Minibinder variants against [ribosomal protein bS18]-alanine N-acetyltransferase

The target was [ribosomal protein bS18]-alanine N-acetyltransferase from Gammaproteobacteria, an enzyme that acetylates the amino terminus of a ribosomal protein. The site spanned several strands and their neighboring loops and helices, a surface mixing acidic patches, exposed aromatic and aliphatic side chains, and a few arginines.

Target sequence: MAVRAAVPGDEVELAALDSLVNPSPWTAEQFVDACREQEDRYECALVMVCDEQPEGFVVYSRVLDEACIHNIAIRPAMQGAGLGQLLLTAALARLREAGAARCYLEVRESNMAAIGFYRRLGFESGGVRRNYYTTAAGREDAVLMSRQLIEQEC

Starting minibinder, 94 residues: SREERLEALLERSYRIIAFLLEELGSLTYDEGGRLYEVRSVDEIPDIKAVMLILQFRAMRHRRQEEAGDPRVPKGFDPDEANELIREFNRVLAE

This is the structural model for those sequences.
């Protein structure tokens, strides 16, 4: 099991992974920017591989010192083994090295498992965006969560 | 020059943001753990705020299209917004 940067050509397999776990899956086209080899790309992705097979990914970005997690997925058969934590921790380390001071994400209010996962990794709830997600029954709020990436100095 | 490139990026960005303000009435962004709202281009304090407004709007646009939300502003291109953010990041890092 190893973690690497996404590369051109990963898009279809990342979309296939996302479709196994994401109720609104990204298309392969939506992964194109994250799979570029350019160092100045807006969206970046890390891919977890086992025997050259992608088993998970995380997509993130940075605007100066503010960073954002856009999507994270682990193949269902591989869930429950701390791989999501390993991926997110690797992404946060990359973001800190690039100059990010804080990282944000948004999660459906109803997704208690994801909220708990992010809390274990040091994210705290910072606000609620009312009616952010559209659902078949209407709207759902998003919880905005964030954590610092640079340790507070005395 | 670096300054000329930043000004060109800002001009493109303000055109997009002015369109969005006309369509939506206001725009929001997050910075430092706080939510901000602007109602005109004049309220935007700096380049970082421009970039964060574009980021937030592009993220929301993607989610609205996926959900079939009829309130998505037509004429906004989230890929153009992402490209502008990438270009800003590159120029500002020089």
């Amino acid at each position: 099991m190893a973690v690497r940067a996404a590369v051109p050509g990963d898009e279809v397999e990342l979309a296939a992974l996302d479709s196994l776990v994401n109720p609104s899956p990204w298309t392969a086209e939506q992964f194109v920017d994250a799979c570029r080899e350019q160092e100045d790309r807006y969206e970046c992705a890390l891919v977890m591989v086992c025997d050259e097979q992608p088993e998970g990914f995380v997509v993130y970005s940075r605007v100066l010192d503010e960073a954002c997690i856009h999507n994270i997925a682990i193949r269902p058969a591989m869930q429950g083994a701390g791989l999501g934590q390993l991926l997110l921790t690797a992404a946060l380390a990359r973001l800190r090295e690039a100059g990010a001071a804080r990282c944000y994400l948004e999660v459906r209010e109803s997704n208690m498992a994801a909220i708990g996962f992010y809390r274990r990794l040091g994210f705290e709830s910072g606000g609620v965006r009312r009616n952010y997600y559209t659902t078949a029954a209407g709207r759902e709020d998003a919880v905005l969560m964030s954590r610092q990436l640079i340790e507070q100095e005395c | 020059s670096r300054e000329e490139r930043l000004e060109a990026l800002l001009e493109r960005s303000y055109r997009i943001i002015a369109f969005l303000l006309e369509e939506l009435g206001s725009l929001t962004y997050d910075e430092g753990g706080r939510l901000y709202e602007v109602r005109s281009v004049d309220e935007i304090p700096d380049i970082k705020a421009v970039m964060l407004i574009l980021q937030f709007r592009a993220m929301r646009h993607r989610r609205q299209e996926e959900a079939g939300d009829p309130r998505v502003p037509k004429g906004f291109d989230p890929d153009e917004a992402n490209e502008l953010i990438r270009e800003f990041n590159r120029v500002l890092a020089e």

In the starting design, the binder's helix 2 supplied most of the interface, touching target residues from Val63 and Leu64 at one end to Trp26 and Gln30 at the other. Helix 3 lay against target Tyr42, while strand 1 and the loop after it met target Glu66, Tyr104 and Arg129.

All structures and binding effects described here were computed, not measured. Each variant was built on and compared with the template, meaning the best design up to that point.

1. With D30Q, the predicted interface was better than that of the starting design. Binder Asp30, in strand 1, had formed a salt bridge with target Arg129, whereas the glutamine rested against target Tyr104. A longer, neutral side chain may have suited this spot because it could lie on the aromatic ring without the cost of partly burying a charge. D30Q was carried forward.

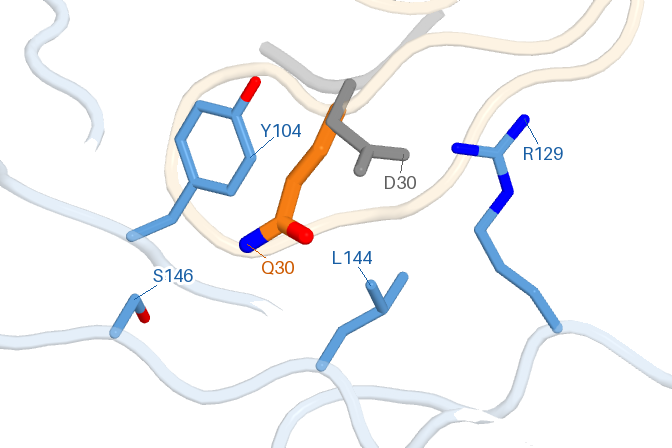
D30Q with target Tyr104, Arg129, Leu144 and Ser146, showing the old side chain in gray, the new one in orange and target residues in blue. Here and below, any dashes link polar atoms that lie close in one sampled model; the text goes by what most predictions agree on, which may be fewer bonds.

2. The modeling suggested that K48T with I85T greatly loosened binding relative to the template. Binder Lys48, in helix 2, had lain against target Leu64 and paired with the acidic Asp65 and Glu66 beside it. Binder Ile85, in helix 3, had touched target Tyr42. The variant could not be placed reliably on the target, so its contacts were unknown. Threonine lacks both lysine's charge and some of isoleucine's nonpolar surface, and either loss could have mattered. Neither edit was kept.

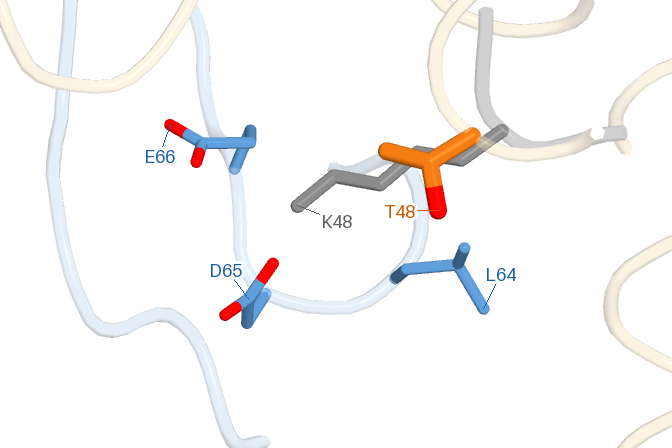
K48T with target Leu64, Asp65 and Glu66.

3. Together, R62S and I85L lowered predicted affinity. Binder Arg62, in helix 2, had contacted target Gln30 and formed a salt bridge with target Glu43, but serine only grazed target Ser24 and Gln30. Leucine at binder position 85 still touched target Tyr42. The binder also shifted, and its Lys48 lost the salt bridge to target Asp65. The missing arginine seemed the likelier cause, although the pair did not isolate it. The template stood.

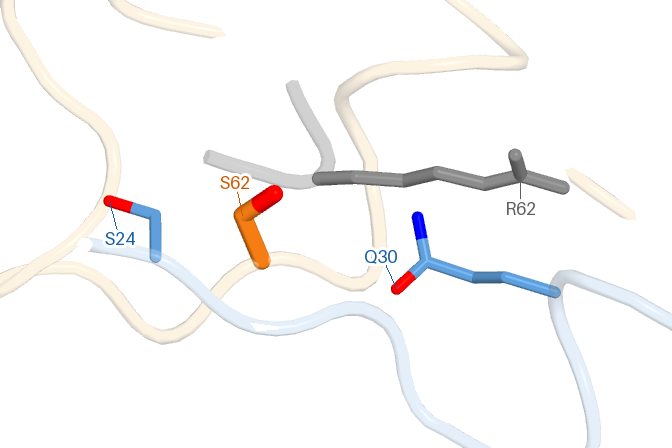
R62S with target Ser24 and Gln30, the old binder superimposed on the new pose.

4. For binding to the target, E66T was predicted to be beneficial. Binder Glu66, near the end of helix 2, had leaned on target Gln30, and the threonine met target Ser24 instead. Elsewhere, binder Arg86 gained a salt bridge with target Asp33 and contact with target Tyr42. Removing a negative charge with no basic partner on the target plausibly helped near this acidic surface. E66T joined D30Q in the template.

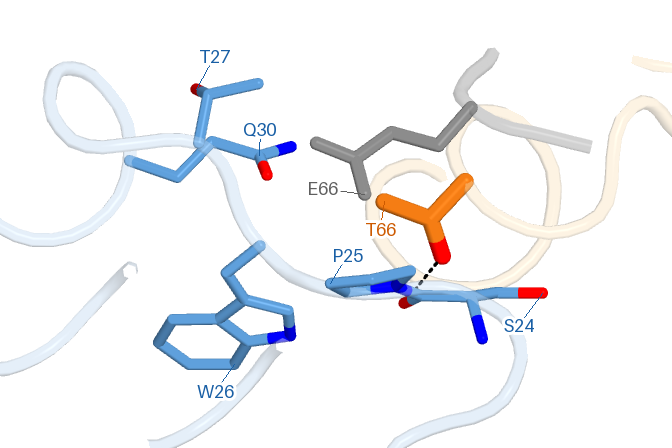
E66T with target Ser24, Pro25, Trp26 and Gln30.

5. With T66A in place, the modeled binder appeared to roughly match the template. Alanine touched target Ser24 as threonine had, and binder Arg60 picked up a salt bridge with target Glu106. Threonine's hydroxyl and branching therefore seemed dispensable, suggesting that a small, uncharged side chain was enough here. The template retained threonine.

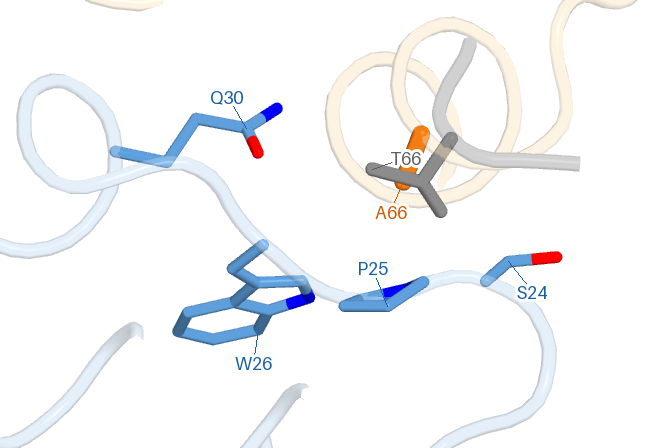
T66A with target Ser24, Pro25, Trp26 and Gln30.

6. Binding was computed for M59F with R90Y, which together neither helped nor hurt appreciably. In helix 2, binder Met59 had contacted target Cys68 and His70, while phenylalanine contacted target Trp26 and His70. In helix 3, binder Arg90 had paired with target Asp40, while tyrosine found no lasting partner. Both positions may have been tolerant, or a gain at one may have offset a loss at the other. Neither edit was adopted.

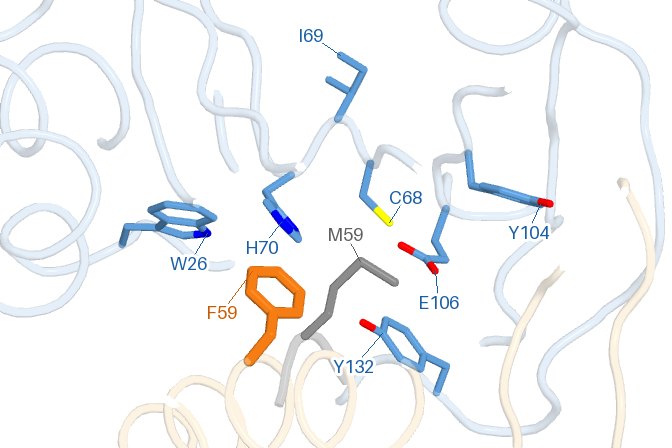
M59F with target residues including Trp26, Cys68 and His70.

7. For R60K with R62V, the predicted interface was worse than the template's. Binder Arg60, in helix 2, had lain against target Tyr132 and hydrogen-bonded to its backbone. Lysine kept the packing, lost the hydrogen bond and sat near the similarly charged target Arg129. Valine at binder position 62 still reached target Gln30 but gave up target Trp26 and the salt bridge to Glu43. Each edit removed a guanidinium group, which can both stack and donate hydrogen bonds, so either could have been responsible. Both were dropped.

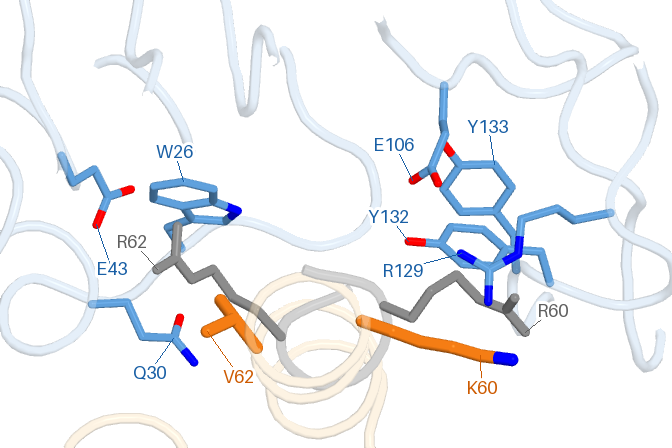
R62V and R60K with target residues including Trp26, Gln30, Glu43, Arg129 and Tyr132.

8. The modeled complex suggested that G32Q made binding far looser. Binder Gly32, in the loop after strand 1, had hydrogen-bonded through its backbone to target Glu66. Glutamine merely brushed target Arg102 and Tyr104. The binder moved, its Lys48 parting from target Leu64 and Asp65 and its Leu52 from target Val63. Glycine allows close approaches and backbone angles that other residues disfavor, and this loop probably depended on one or both. The template kept its glycine.

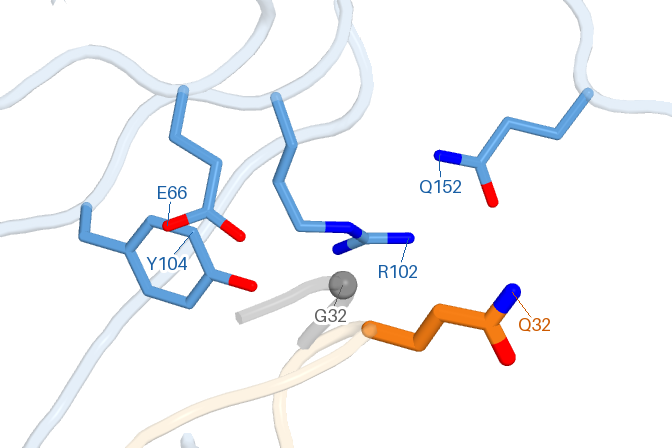
G32Q with target Glu66, Arg102, Tyr104 and Gln152.

9. K48Y sharply lowered the binder's predicted affinity. Tyrosine preserved the contact with target Leu64 but could not replace lysine's salt bridges to target Asp65 and Glu66. The backbone hydrogen bond from binder Gly32 to target Glu66 also disappeared. This single edit pointed to a need for a long, positively charged side chain, a reading consistent with the threonine in variant 2. Lysine stayed.

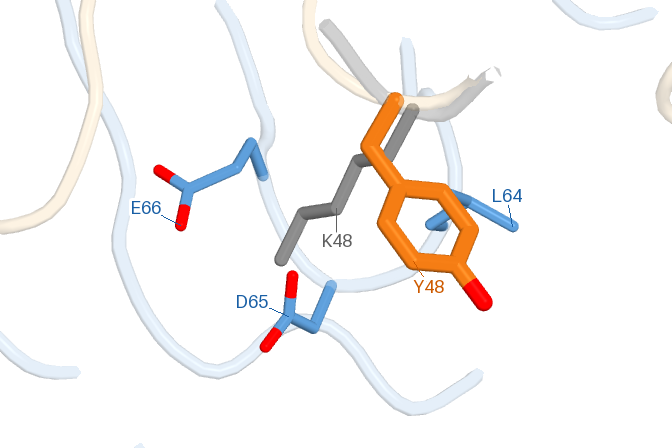
K48Y with target Leu64, Asp65 and Glu66.

10. The combination of A8R, S40A and R60L was predicted to be detrimental. Binder positions 8, in helix 1, and 40, in a loop, had no persistent target contact before or after. Leucine at position 60 lost arginine's hold on target Tyr132, and the binder settled differently, giving up some contacts of its Gly32 and Lys48. As in variant 7, losing Arg60 was a plausible cause, but the other edits could have acted through the binder's fold. None was retained.

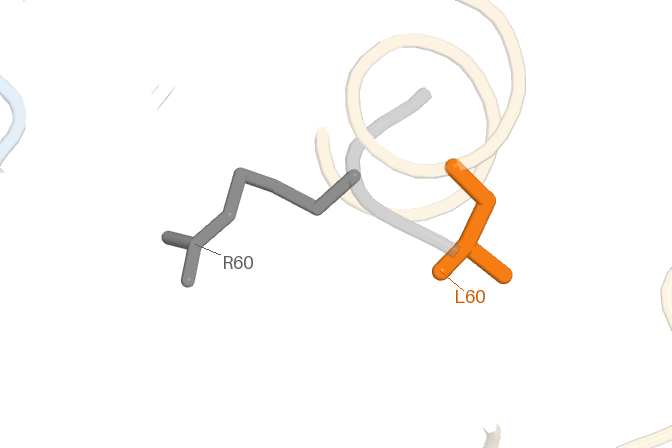
R60L with the old binder superimposed on the new pose and no target residue near enough to draw.

11. With D79K and N82R in place, the binder was predicted to outbind the template. Both positions lay in helix 3. Binder Asp79 had lacked a stable partner, whereas lysine formed a salt bridge with target Glu29. Arginine kept the contact that binder Asn82 had made with target Tyr42, reached target Glu43 and paired with target Asp33, which binder Arg86 released. Long basic side chains appeared to complement this acidic patch, though the share due to each edit was unknown. Both entered the template.

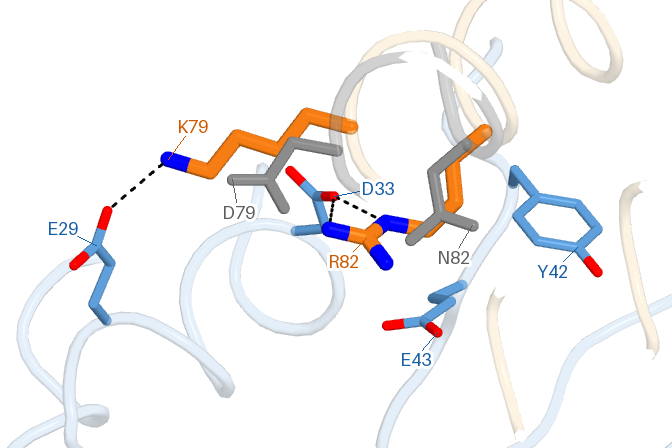
N82R and D79K with target Glu29, Asp33, Tyr42 and Glu43.

12. Binding was modeled for R62L, which hurt it. Like arginine, leucine lay against target Trp26 and Gln30, and its backbone hydrogen-bonded to the latter. It could not, however, form the salt bridge with target Glu43 or offer a side-chain hydrogen bond. Binder Gln55 and Met59 also lost touch with target Cys68. With position 62 now tested alone, nonpolar packing seemed an incomplete substitute for arginine's charged tip. The edit was discarded.

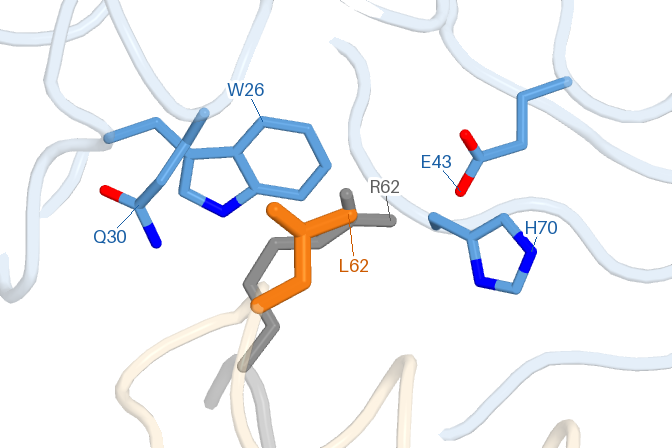
R62L with target Trp26, Gln30, Glu43 and His70.

13. For M51I with R86Y, the computed interface was poorer than the template's. Binder Met51, in helix 2, had spanned target Val63 and Leu64, but the shorter, branched isoleucine reached only Val63. In helix 3, replacing binder Arg86 removed a positive charge near target Arg36, and the tyrosine hydrogen-bonded to the backbone of target Glu39 while still touching Asp40 and Arg41. However, its contact with target Tyr42 vanished, as did the salt bridge from binder Arg90 to target Asp40. The combined losses apparently outweighed the gains, and the template was unchanged.

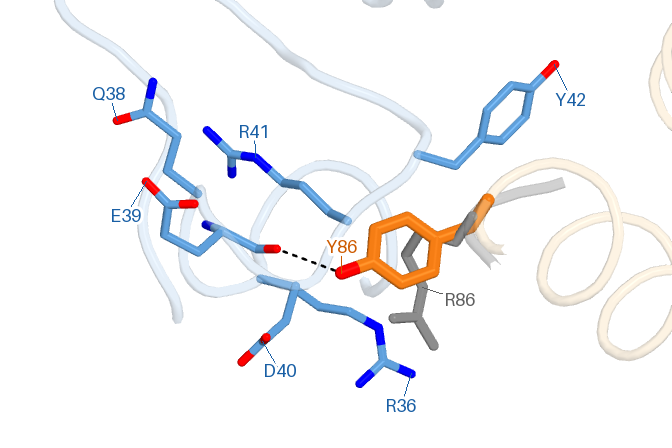
R86Y with target residues including Arg36, Glu39, Asp40, Arg41 and Tyr42.

14. The modeled complex suggested that T28I, R62H and I85F together loosened binding severely. In strand 1, binder position 28 exchanged a hydrogen bond with target Arg129 for packing against it. Histidine at binder position 62 still touched target Trp26 and Gln30 and hydrogen-bonded to the latter, but lost the salt bridge to target Glu43. Phenylalanine at binder position 85 kept target Tyr42 but lost target Val63. The missing salt bridge echoed the other replacements of Arg62, although the contacts did not fully explain so large a drop. All three edits were left behind.

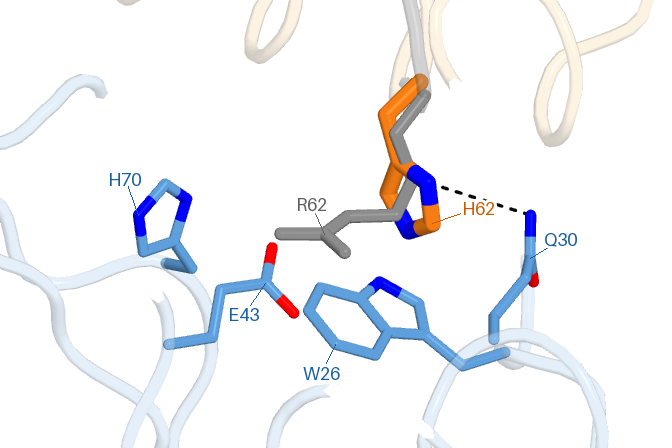
R62H with target Trp26, Gln30, Glu43 and His70.

15. R71P greatly reduced predicted affinity. Binder Arg71, in the loop after helix 2, had hydrogen-bonded to the backbone of target Asn131 and lain against target Arg139 despite their like charges. Proline made no lasting contact, and distant interactions also lapsed, including that of binder Thr28 with target Arg129. Because proline restricts the backbone, a distorted loop could have contributed as much as the lost side chain. Arginine remained in the template.

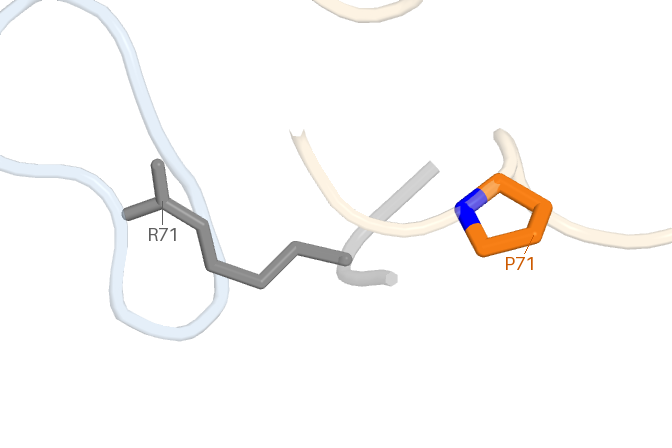
R71P with the old binder superimposed on the new pose and no target residue within drawing range.

16. Taken together, T28F, M59A and T66A were predicted to be beneficial. Phenylalanine at binder position 28 replaced threonine's hydrogen bond to target Arg129 with packing, possibly aided by the attraction between an aromatic ring and a cation. Binder Met59 had contacted target Cys68, His70 and Glu106, whereas alanine scarcely reached His70. Alanine at binder position 66 kept target Ser24 and Trp26 but lost Pro25. T66A had been about neutral on an earlier template, which hinted that the gain came from the other edits, but neither was isolated and the contacts offered no clear explanation. All three were kept.

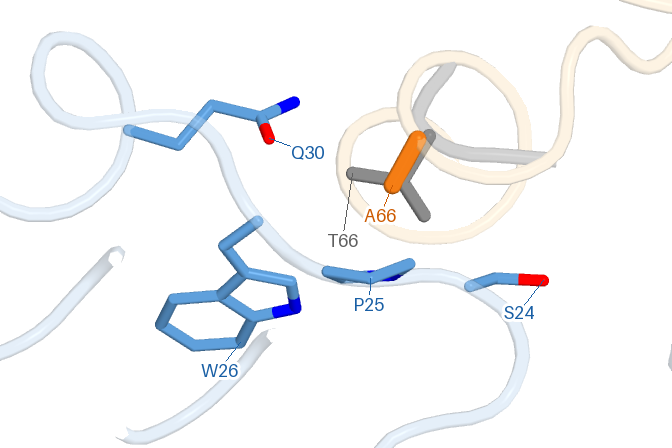
T66A with target Ser24, Pro25, Trp26 and Gln30.

Variant 16 was the best design overall. It differed from the start by T28F, D30Q, M59A, E66A, D79K and N82R, and was predicted to bind far better, with a confidently modeled interface.

Final sequence: SREERLEALLERSYRIIAFLLEELGSLFYQEGGRLYEVRSVDEIPDIKAVMLILQFRAARHRRQEAAGDPRVPKGFDPKEARELIREFNRVLAE

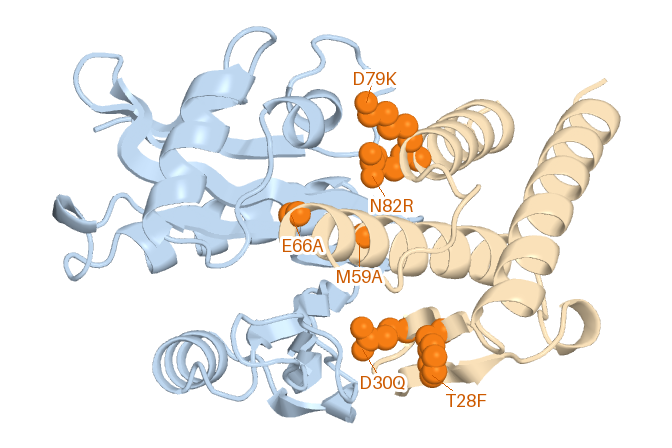
The whole final complex, with the target in pale blue, the binder in pale orange and side chains that differ from the start as orange spheres.

Against this target, the predictions favored long, basic binder side chains facing the acidic patches. The clearest cases were Lys48 at target Asp65 and Glu66 and Arg62 at target Glu43, followed by Lys79 and Arg82, tested as a pair, at target Glu29 and Asp33. In the binder's loops, they favored Gly32 and Arg71. Evidence from combined edits also supported keeping binder Arg60 against target Tyr132, Met51 against target Val63, and Ile85 and Arg86 against target Tyr42. Binder Leu52, Gln55 and Arg63 contributed contacts but were never varied.

Elsewhere on the binder, the predictions preferred glutamine to aspartate at position 30 and a small, neutral residue at 66, and they accommodated phenylalanine at 28 together with alanine at 59. They argued against acids at 30 and 66, a large side chain at 32, proline at 71, and trading the salt bridges at 48 or 62 for uncharged packing.